Scientist: What surface does the binder cover on this Dyadobacter PepSY-like beta-lactamase inhibitor?

Colleague: Mostly strands and a greasy loop, bordered by lysines and glutamates. All structures and binding changes here are computed, not measured.

Scientist: The target is MHYRFFTIVAAALLFSLVSCRQEETRDDAPKAYYDLKGFIENQIVYLNEKKPEVSKTATLGSKRESSKTREVDWKKELELFVQADINKPSYRQSYEVIQNGPLHYEYRVKPGNDLPVAYLKIDSDSVLKQPLRVEALMRASNKVYNSEKRVVLNAVKRNNLMEVNAYDVTGYQKLIFVEKKSFSIHGEIGL

The starting minibinder is KNEAFKKFLKEFAENNGISIEDAKEFLEDFFWDKTKETLGSVLSEEALKERFQMYVEEIDELME

Co-folded model of the target and the binder:
Amino acid sequence: MHYRFFTIVAAALLFSLVSCRQEETRDDAPKAYYDLKGFIENQIVYLNEKKPEVSKTATLGSKRESSKTREVDWKKELELFVQADINKPSYRQSYEVIQNGPLHYEYRVKPGNDLPVAYLKIDSDSVLKQPLRVEALMRASNKVYNSEKRVVLNAVKRNNLMEVNAYDVTGYQKLIFVEKKSFSIHGEIGL
Amino acid sequence: KNEAFKKFLKEFAENNGISIEDAKEFLEDFFWDKTKETLGSVLSEEALKERFQMYVEEIDELME
């Protein structure tokens, strides 16, 4: 019936996977910067298993809101910290390395580069050598809009594991002619 | 500032061959997309829409 069609489609997908492997091989080159994406993805898996309660306070301009929930999609919630990872081929050689370990990392975008992550700073635990604090300044700008947000993630060492326990997203948006609007979101993770 | 905004919107509409009303909707849609991009991961859909409505109200005031 459609057996030949499925076979052709499957073969095409396999060829696509082979091409992706070639790109993945190039993407497996040594990382120039701390592997923040790897750390955050491990924390996402851990938090999705633990399903902890999160207390969240958001100040949006003059409005303040609070909530508590265990229903959190941690991949979505921590996406901003994945976006703060600067290990992208297009970012290669665009960041000044102020400090590159063994426990503290600091990278800043080089003058003349307009990239989304202005700086990334990581301070690590001396035993596990994993982050206790991640801080990044992220920005977007064009003729009619600009924004900046400082994203901060804090973790503690517990039972030989790093556990993220708090995060902050603070900044502003400015649309042309509209007044600048600030925001501050704080999440407290009850582990 | 109302006059500057109306001039901006009129020029945008003329440059793109659209009505002023369509240009306003374009600006609102752009800002909605930027609000989702900036805050969408850490706010509920409800909170995100409330923040966006603040900007829609200010844009409407600028059109007056």
């Amino acid at each position: 019936m459609h057996y030949r069609f499925f076979t052709i489609v499957a073969a095409a997908l396999l060829f696509s996977l082979v091409s992706c492997r070639q790109e993945e091989t190039r993407d497996d080159a040594p990382k120039a910067y701390y592997d923040l994406k790897g750390f955050i993805e491990n924390q996402i898996v851990y938090l999705n298993e633990k399903k902890p309660e999160v207390s969240k306070t958001a100040t949006l301009g003059s409005k303040r809101e609070s909530s508590k929930t265990r229903e959190v999609d941690w991949k979505k919630e921590l996406e901003l910290f994945v976006q703060a990872d600067i290990n992208k081929p297009s970012y290669r050689q665009s960041y000044e390395v102020i400090q590159n370990g063994p426990l503290h990392y600091e990278y800043r975008v080089k003058p003349g580069n307009d990239l989304p992550v202005a700086y990334l700073k990581i301070d690590s635990d001396s035993v596990l050598k994993q982050p206790l604090r991640v801080e990044a300044l992220m920005r977007a700008s064009n003729k009619v809009y600009n924004s900046e947000k400082r994203v901060v993630l804090n973790a503690v060492k517990r039972n030989n594991l790093m556990e993220v326990n708090a995060y902050d997203v603070t900044g502003y948006q400015k649309l042309i002619f509209v007044e600048k609007k600030s925001f501050s979101i704080h999440g407290e993770i009850g582990l | 500032k109302n006059e500057a905004f109306k001039k901006f919107l009129k020029e945008f509409a003329e440059n793109n061959g659209i009505s002023i009303e369509d240009a306003k909707e374009f600006l609102e849609d752009f800002f909605w997309d930027k609000t989702k991009e900036t805050l969408g991961s850490v706010l509920s859909e409800e909170a995100l829409k409330e923040r966006f409505q603040m900007y829609v109200e200010e844009i409407d005031e600028l059109m007056e």

Do S41A and Y55H make it a better binder?

Colleague: No, a far worse one, by prediction. The binder's loop residue 41 nearly loses the target's Lys76, and His55, in its third helix, trades target Val178 for Leu175. Hydrogen bonds to target Gln173 and Lys149 also vanish. Neither swap can be blamed alone.

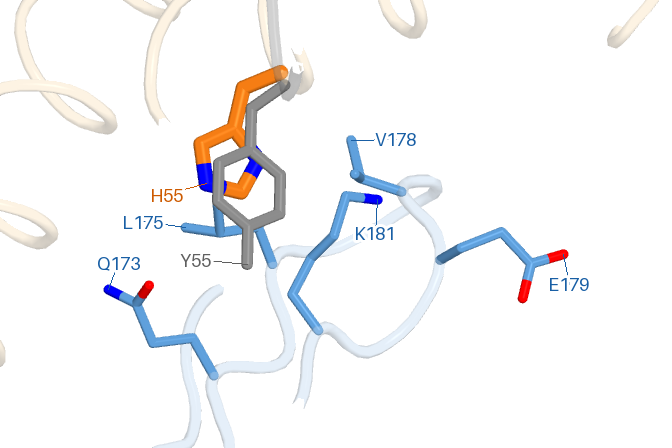
Y55H near target Leu175, Val178 and Lys181, with the old side chain gray, the new orange and target residues blue. Only one of the repeated predictions is pictured each time, with dashes for its possible hydrogen bonds; the text goes by what most predictions agree on, which may be fewer bonds.

Scientist: With M54V, would it hold the target more firmly?

Colleague: No, about as firmly as before in the model. Either side chain only grazes target Lys181 from the third helix, so little seems at stake.

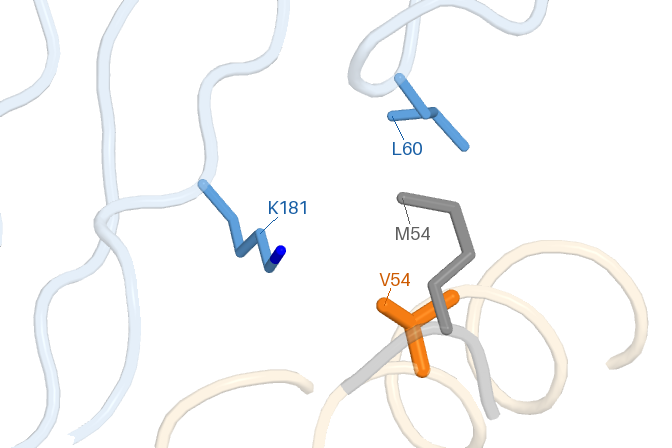
M54V with target Leu60 and Lys181.

Scientist: Is binding lower or higher after R51K?

Colleague: Lower, as predicted. From the third helix, Arg51 hydrogen-bonds to target Gln173 and the backbone of Lys181 and Ser182, and rests against Phe183. Lysine keeps the charge but only meets target Leu60, suggesting that reach and hydrogen bonding matter more.

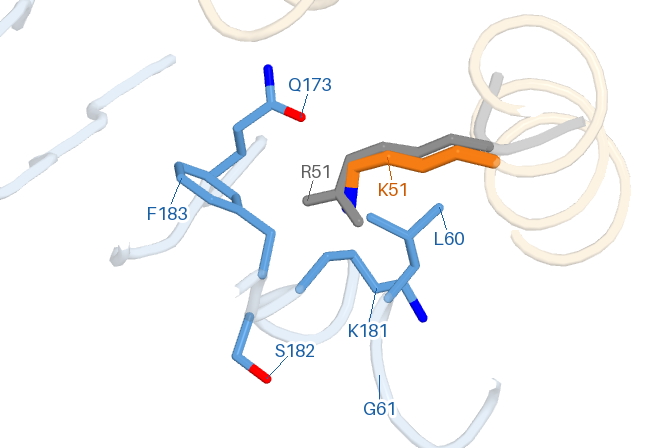
R51K amid target Leu60, Gln173, Lys181, Ser182 and Phe183.

Scientist: Does K34R improve the binder?

Colleague: No, it's predicted to be no different. Both long side chains lie against target Tyr145 from the second helix.

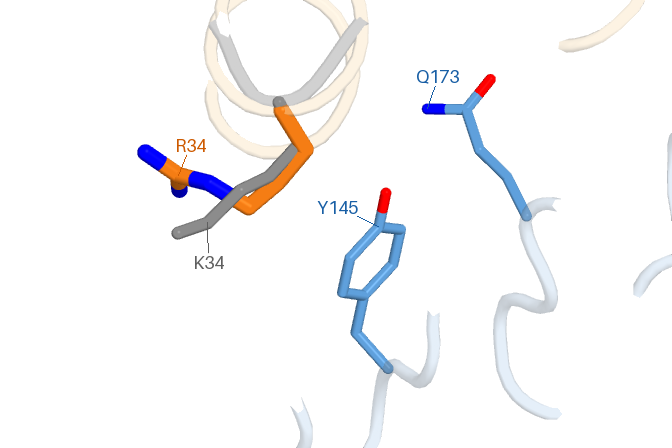
K34R with target Tyr145 and Gln173.

Scientist: Would T35V with Y55F give a firmer hold?

Colleague: Yes, a firmer predicted hold, so this mutant becomes the parent. In the second helix, Val35 gives up threonine's hydrogen bond to target Gln173, which the binder's Lys34 now engages through a backbone bond. Phe55 keeps target Val178 and exchanges Lys181 for Leu175, while binder Phe31 gains Lys174 and Lys181. Nonpolar packing may outweigh several lost hydrogen bonds, though the swaps' contributions can't be separated.

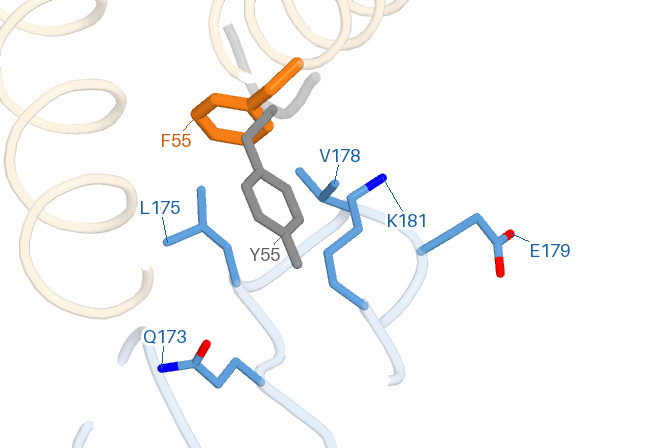
Y55F near target Leu175, Val178 and Lys181.

Scientist: Is binding lower or higher after F8Y and K34D?

Colleague: Predicted binding is lower. Asp34 gains a salt bridge with target Lys149 and hydrogen bonds to Tyr145 and Ser147. But the binder shifts, and its first-helix Tyr8 and Phe5 both leave target Phe177. Perhaps the polar gains can't repay that lost aromatic packing.

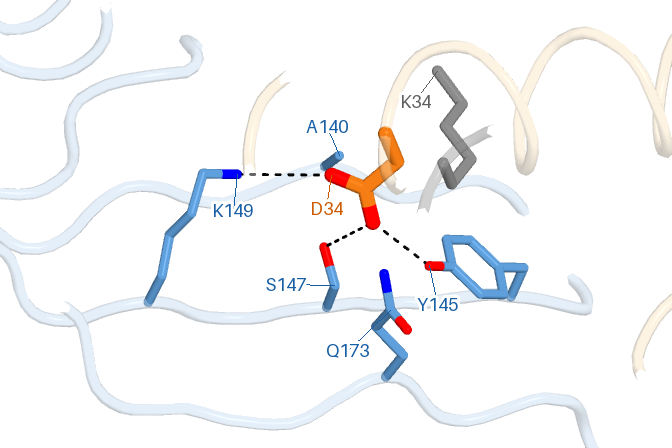
K34D with target Tyr145, Ser147 and Lys149.

Scientist: Does S41K make a better binder?

Colleague: No, the prediction is much the same. Lysine replaces serine's hydrogen bond to target Glu77 with packing against Lys76 and Glu77, and the backbone bond to Lys56 survives. It looks like an even trade.

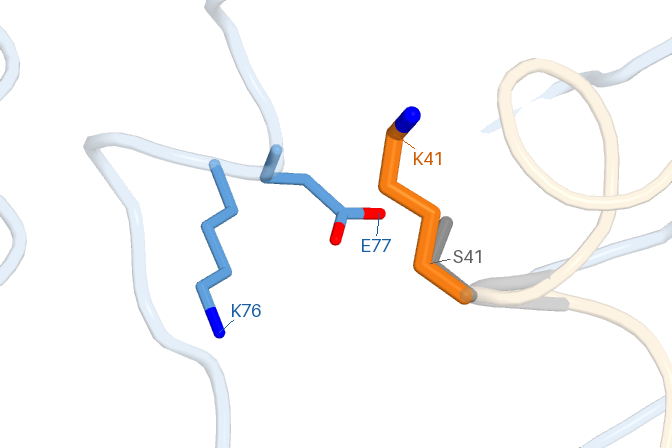
S41K by target Lys76 and Glu77, the old binder laid onto the new pose.

Scientist: With F5M and T38V, would it hold more firmly?

Colleague: Yes, more firmly in the model, and this mutant is the new parent. Met5 keeps phenylalanine's contact with target Phe177. Val38, in the second helix, drops threonine's hydrogen bonds to target Lys149 and Gln173 but stays against Phe183, plausibly a good neighbor for a nonpolar group. Binder Glu50 also gains a salt bridge with target Lys63. The credit belongs to the pair.

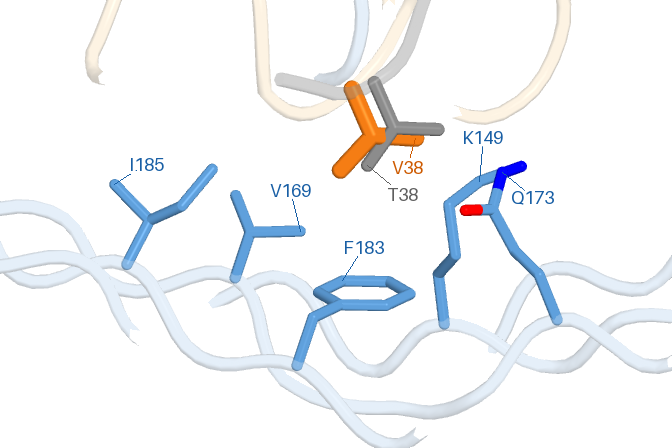
T38V with target Lys149, Gln173 and Phe183.

Scientist: Is binding lower or higher after R51V and F55Y?

Colleague: Far lower, the model says. Arg51 touches target Leu60 and Lys63 in this parent, while valine reaches only Leu60. Tyr55 adds target Val178 and Lys181, but binder Phe31 loses Gln173, Lys174 and Lys181. A short residue at 51 may leave a gap, though the restored hydroxyl could contribute.

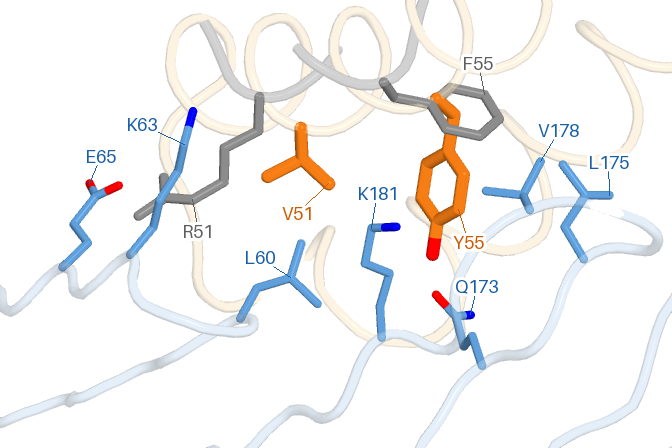
R51V and F55Y with target Leu60, Lys63, Leu175, Val178 and Lys181.

Scientist: Does K1N make it any better?

Colleague: No, it's computed to be no different. Neither residue at the binder's tip makes lasting contact with the target.

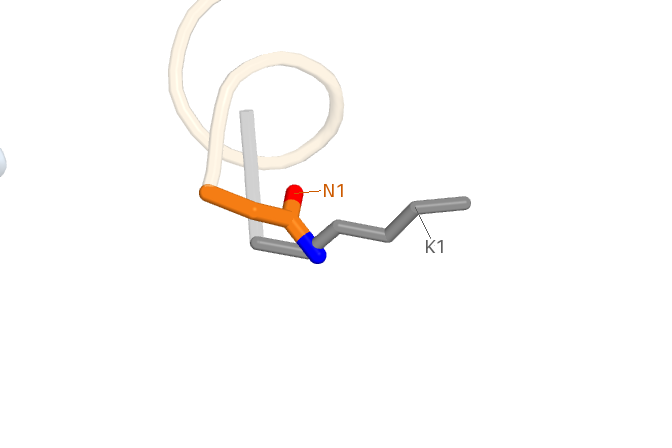
K1N, with no target residue close enough to draw.

Scientist: Would V42T tighten its hold?

Colleague: No, the expected hold is about as firm. Similar in shape to valine, threonine keeps the binder's loop against target Lys56 and Ala58, though it loses Ile185.

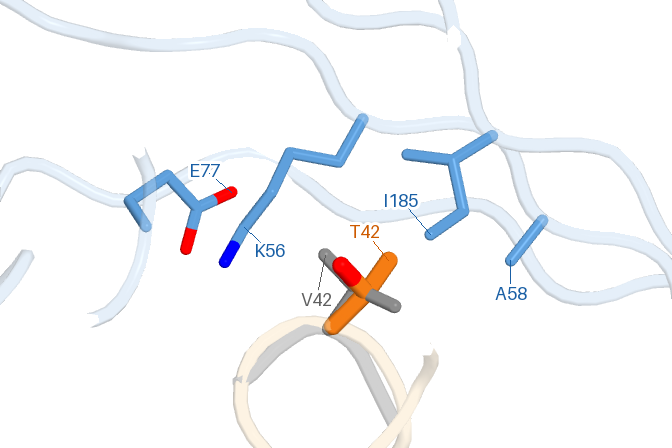
V42T near target Lys56, Ala58 and Ile185, the old binder laid onto the new pose.

Scientist: Is binding lower or higher after L39V and S44R?

Colleague: Far lower by prediction, and the mutant can't be placed reliably. In the parent, second-helix Leu39 nestles against target Leu60, Phe183 and Ile185, and loop residue Ser44 makes a backbone hydrogen bond to Glu65. Valine may be too short for that greasy patch, but with no trustworthy structure that's a guess.

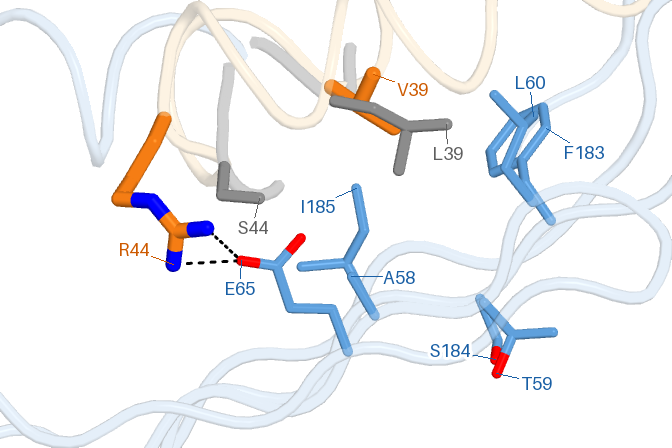
L39V and S44R with target Leu60, Glu65, Phe183 and Ile185.

Scientist: Do F8P and L27Y make a better binder?

Colleague: No, a far worse one in the model, again without a dependable pose. The parent's Phe8 covers target Val144 and Phe177, and its second-helix Leu27 meets Leu175. Proline could disrupt the first helix, or tyrosine could crowd its site.

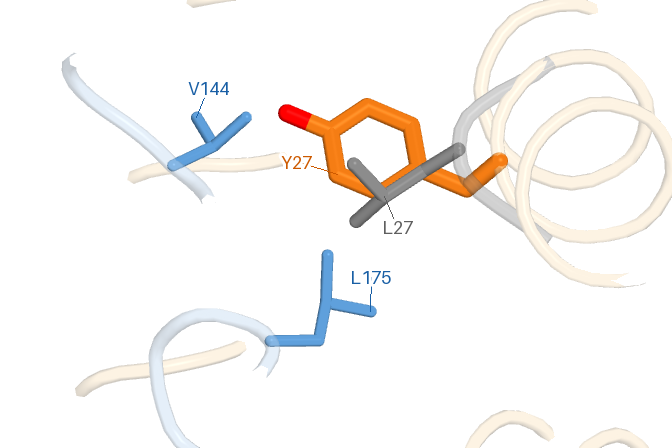
L27Y near target Val144 and Leu175, the mutant laid onto the parent's pose.

Scientist: With M5W, would it hold more firmly?

Colleague: No, predicted binding stays about as firm. Tryptophan keeps target Phe177 and adds Leu175 and Val178, but the binder's Leu27 and Phe55 lose Leu175. The packing seems merely redistributed.

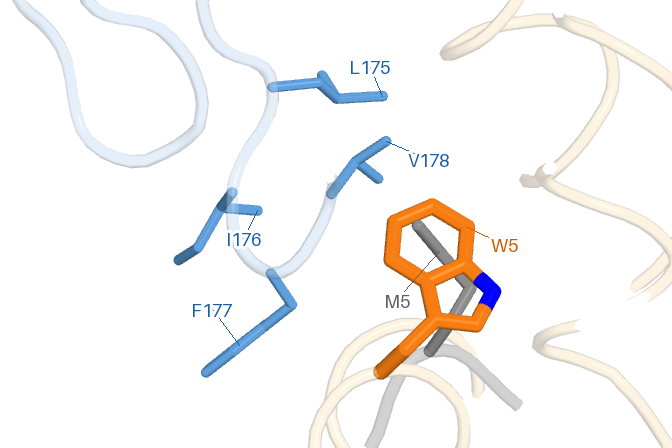
M5W with target Leu175, Phe177 and Val178.

Scientist: Is binding lower or higher after R51W?

Colleague: Higher, as computed, so this swap is kept. The parent's arginine touches target Leu60 and Lys63. With the binder shifting, tryptophan spans Leu60, Lys181, Ser182 and Phe183 and hydrogen-bonds to Gln173, much like the starting arginine. A broad side chain with a hydrogen-bond donor apparently suits this spot, which fits the poorer lysine and valine mutants.

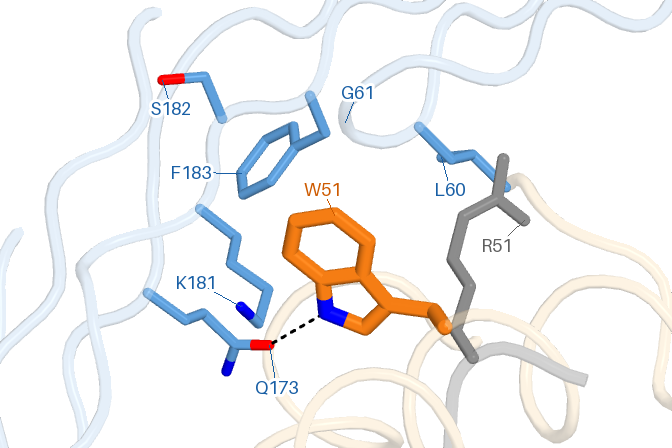
R51W amid target Leu60, Gln173, Lys181, Ser182 and Phe183, the old binder laid onto the new pose.

Scientist: Which design is best overall?

Colleague: That mutant, carrying F5M, T35V, T38V, R51W and Y55F. It has a confidently modelled interface and is predicted to bind far better than the start.

Its sequence is KNEAMKKFLKEFAENNGISIEDAKEFLEDFFWDKVKEVLGSVLSEEALKEWFQMFVEEIDELME

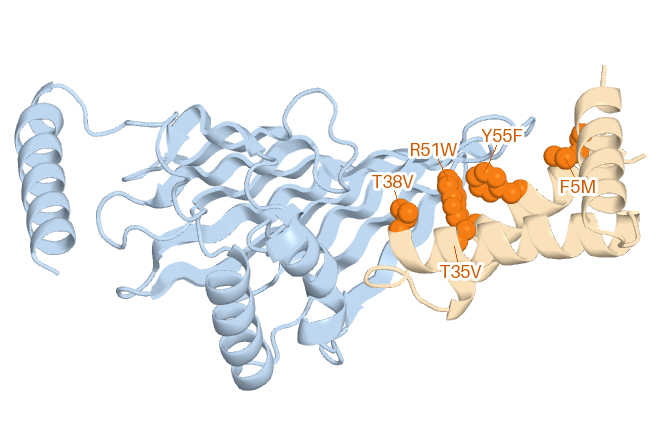
The final complex, target pale blue and binder pale orange, with changed side chains as orange spheres.

Scientist: So what does this target want?

Colleague: The predictions favor nonpolar coverage: binder Phe8, Leu27, Phe30 and Phe31 across target Val144, Tyr145, Leu175 and Phe177, and binder Val38, Leu39 and Leu43 over Leu60, Phe183 and Ile185. At binder position 51 they favor tryptophan, reaching target Gln173 and Phe183. Val35 with Phe55, and Met5 with Val38, are favored as pairs, while positions 1, 34, 41, 42 and 54 each tolerate a swap with little effect. They argue against lysine at 51 and, less certainly because those swaps come paired, against shortening 39 or 51, replacing Phe8, or putting histidine at 55. Extra polar contacts don't appear worth surrendering the packing around target Phe177.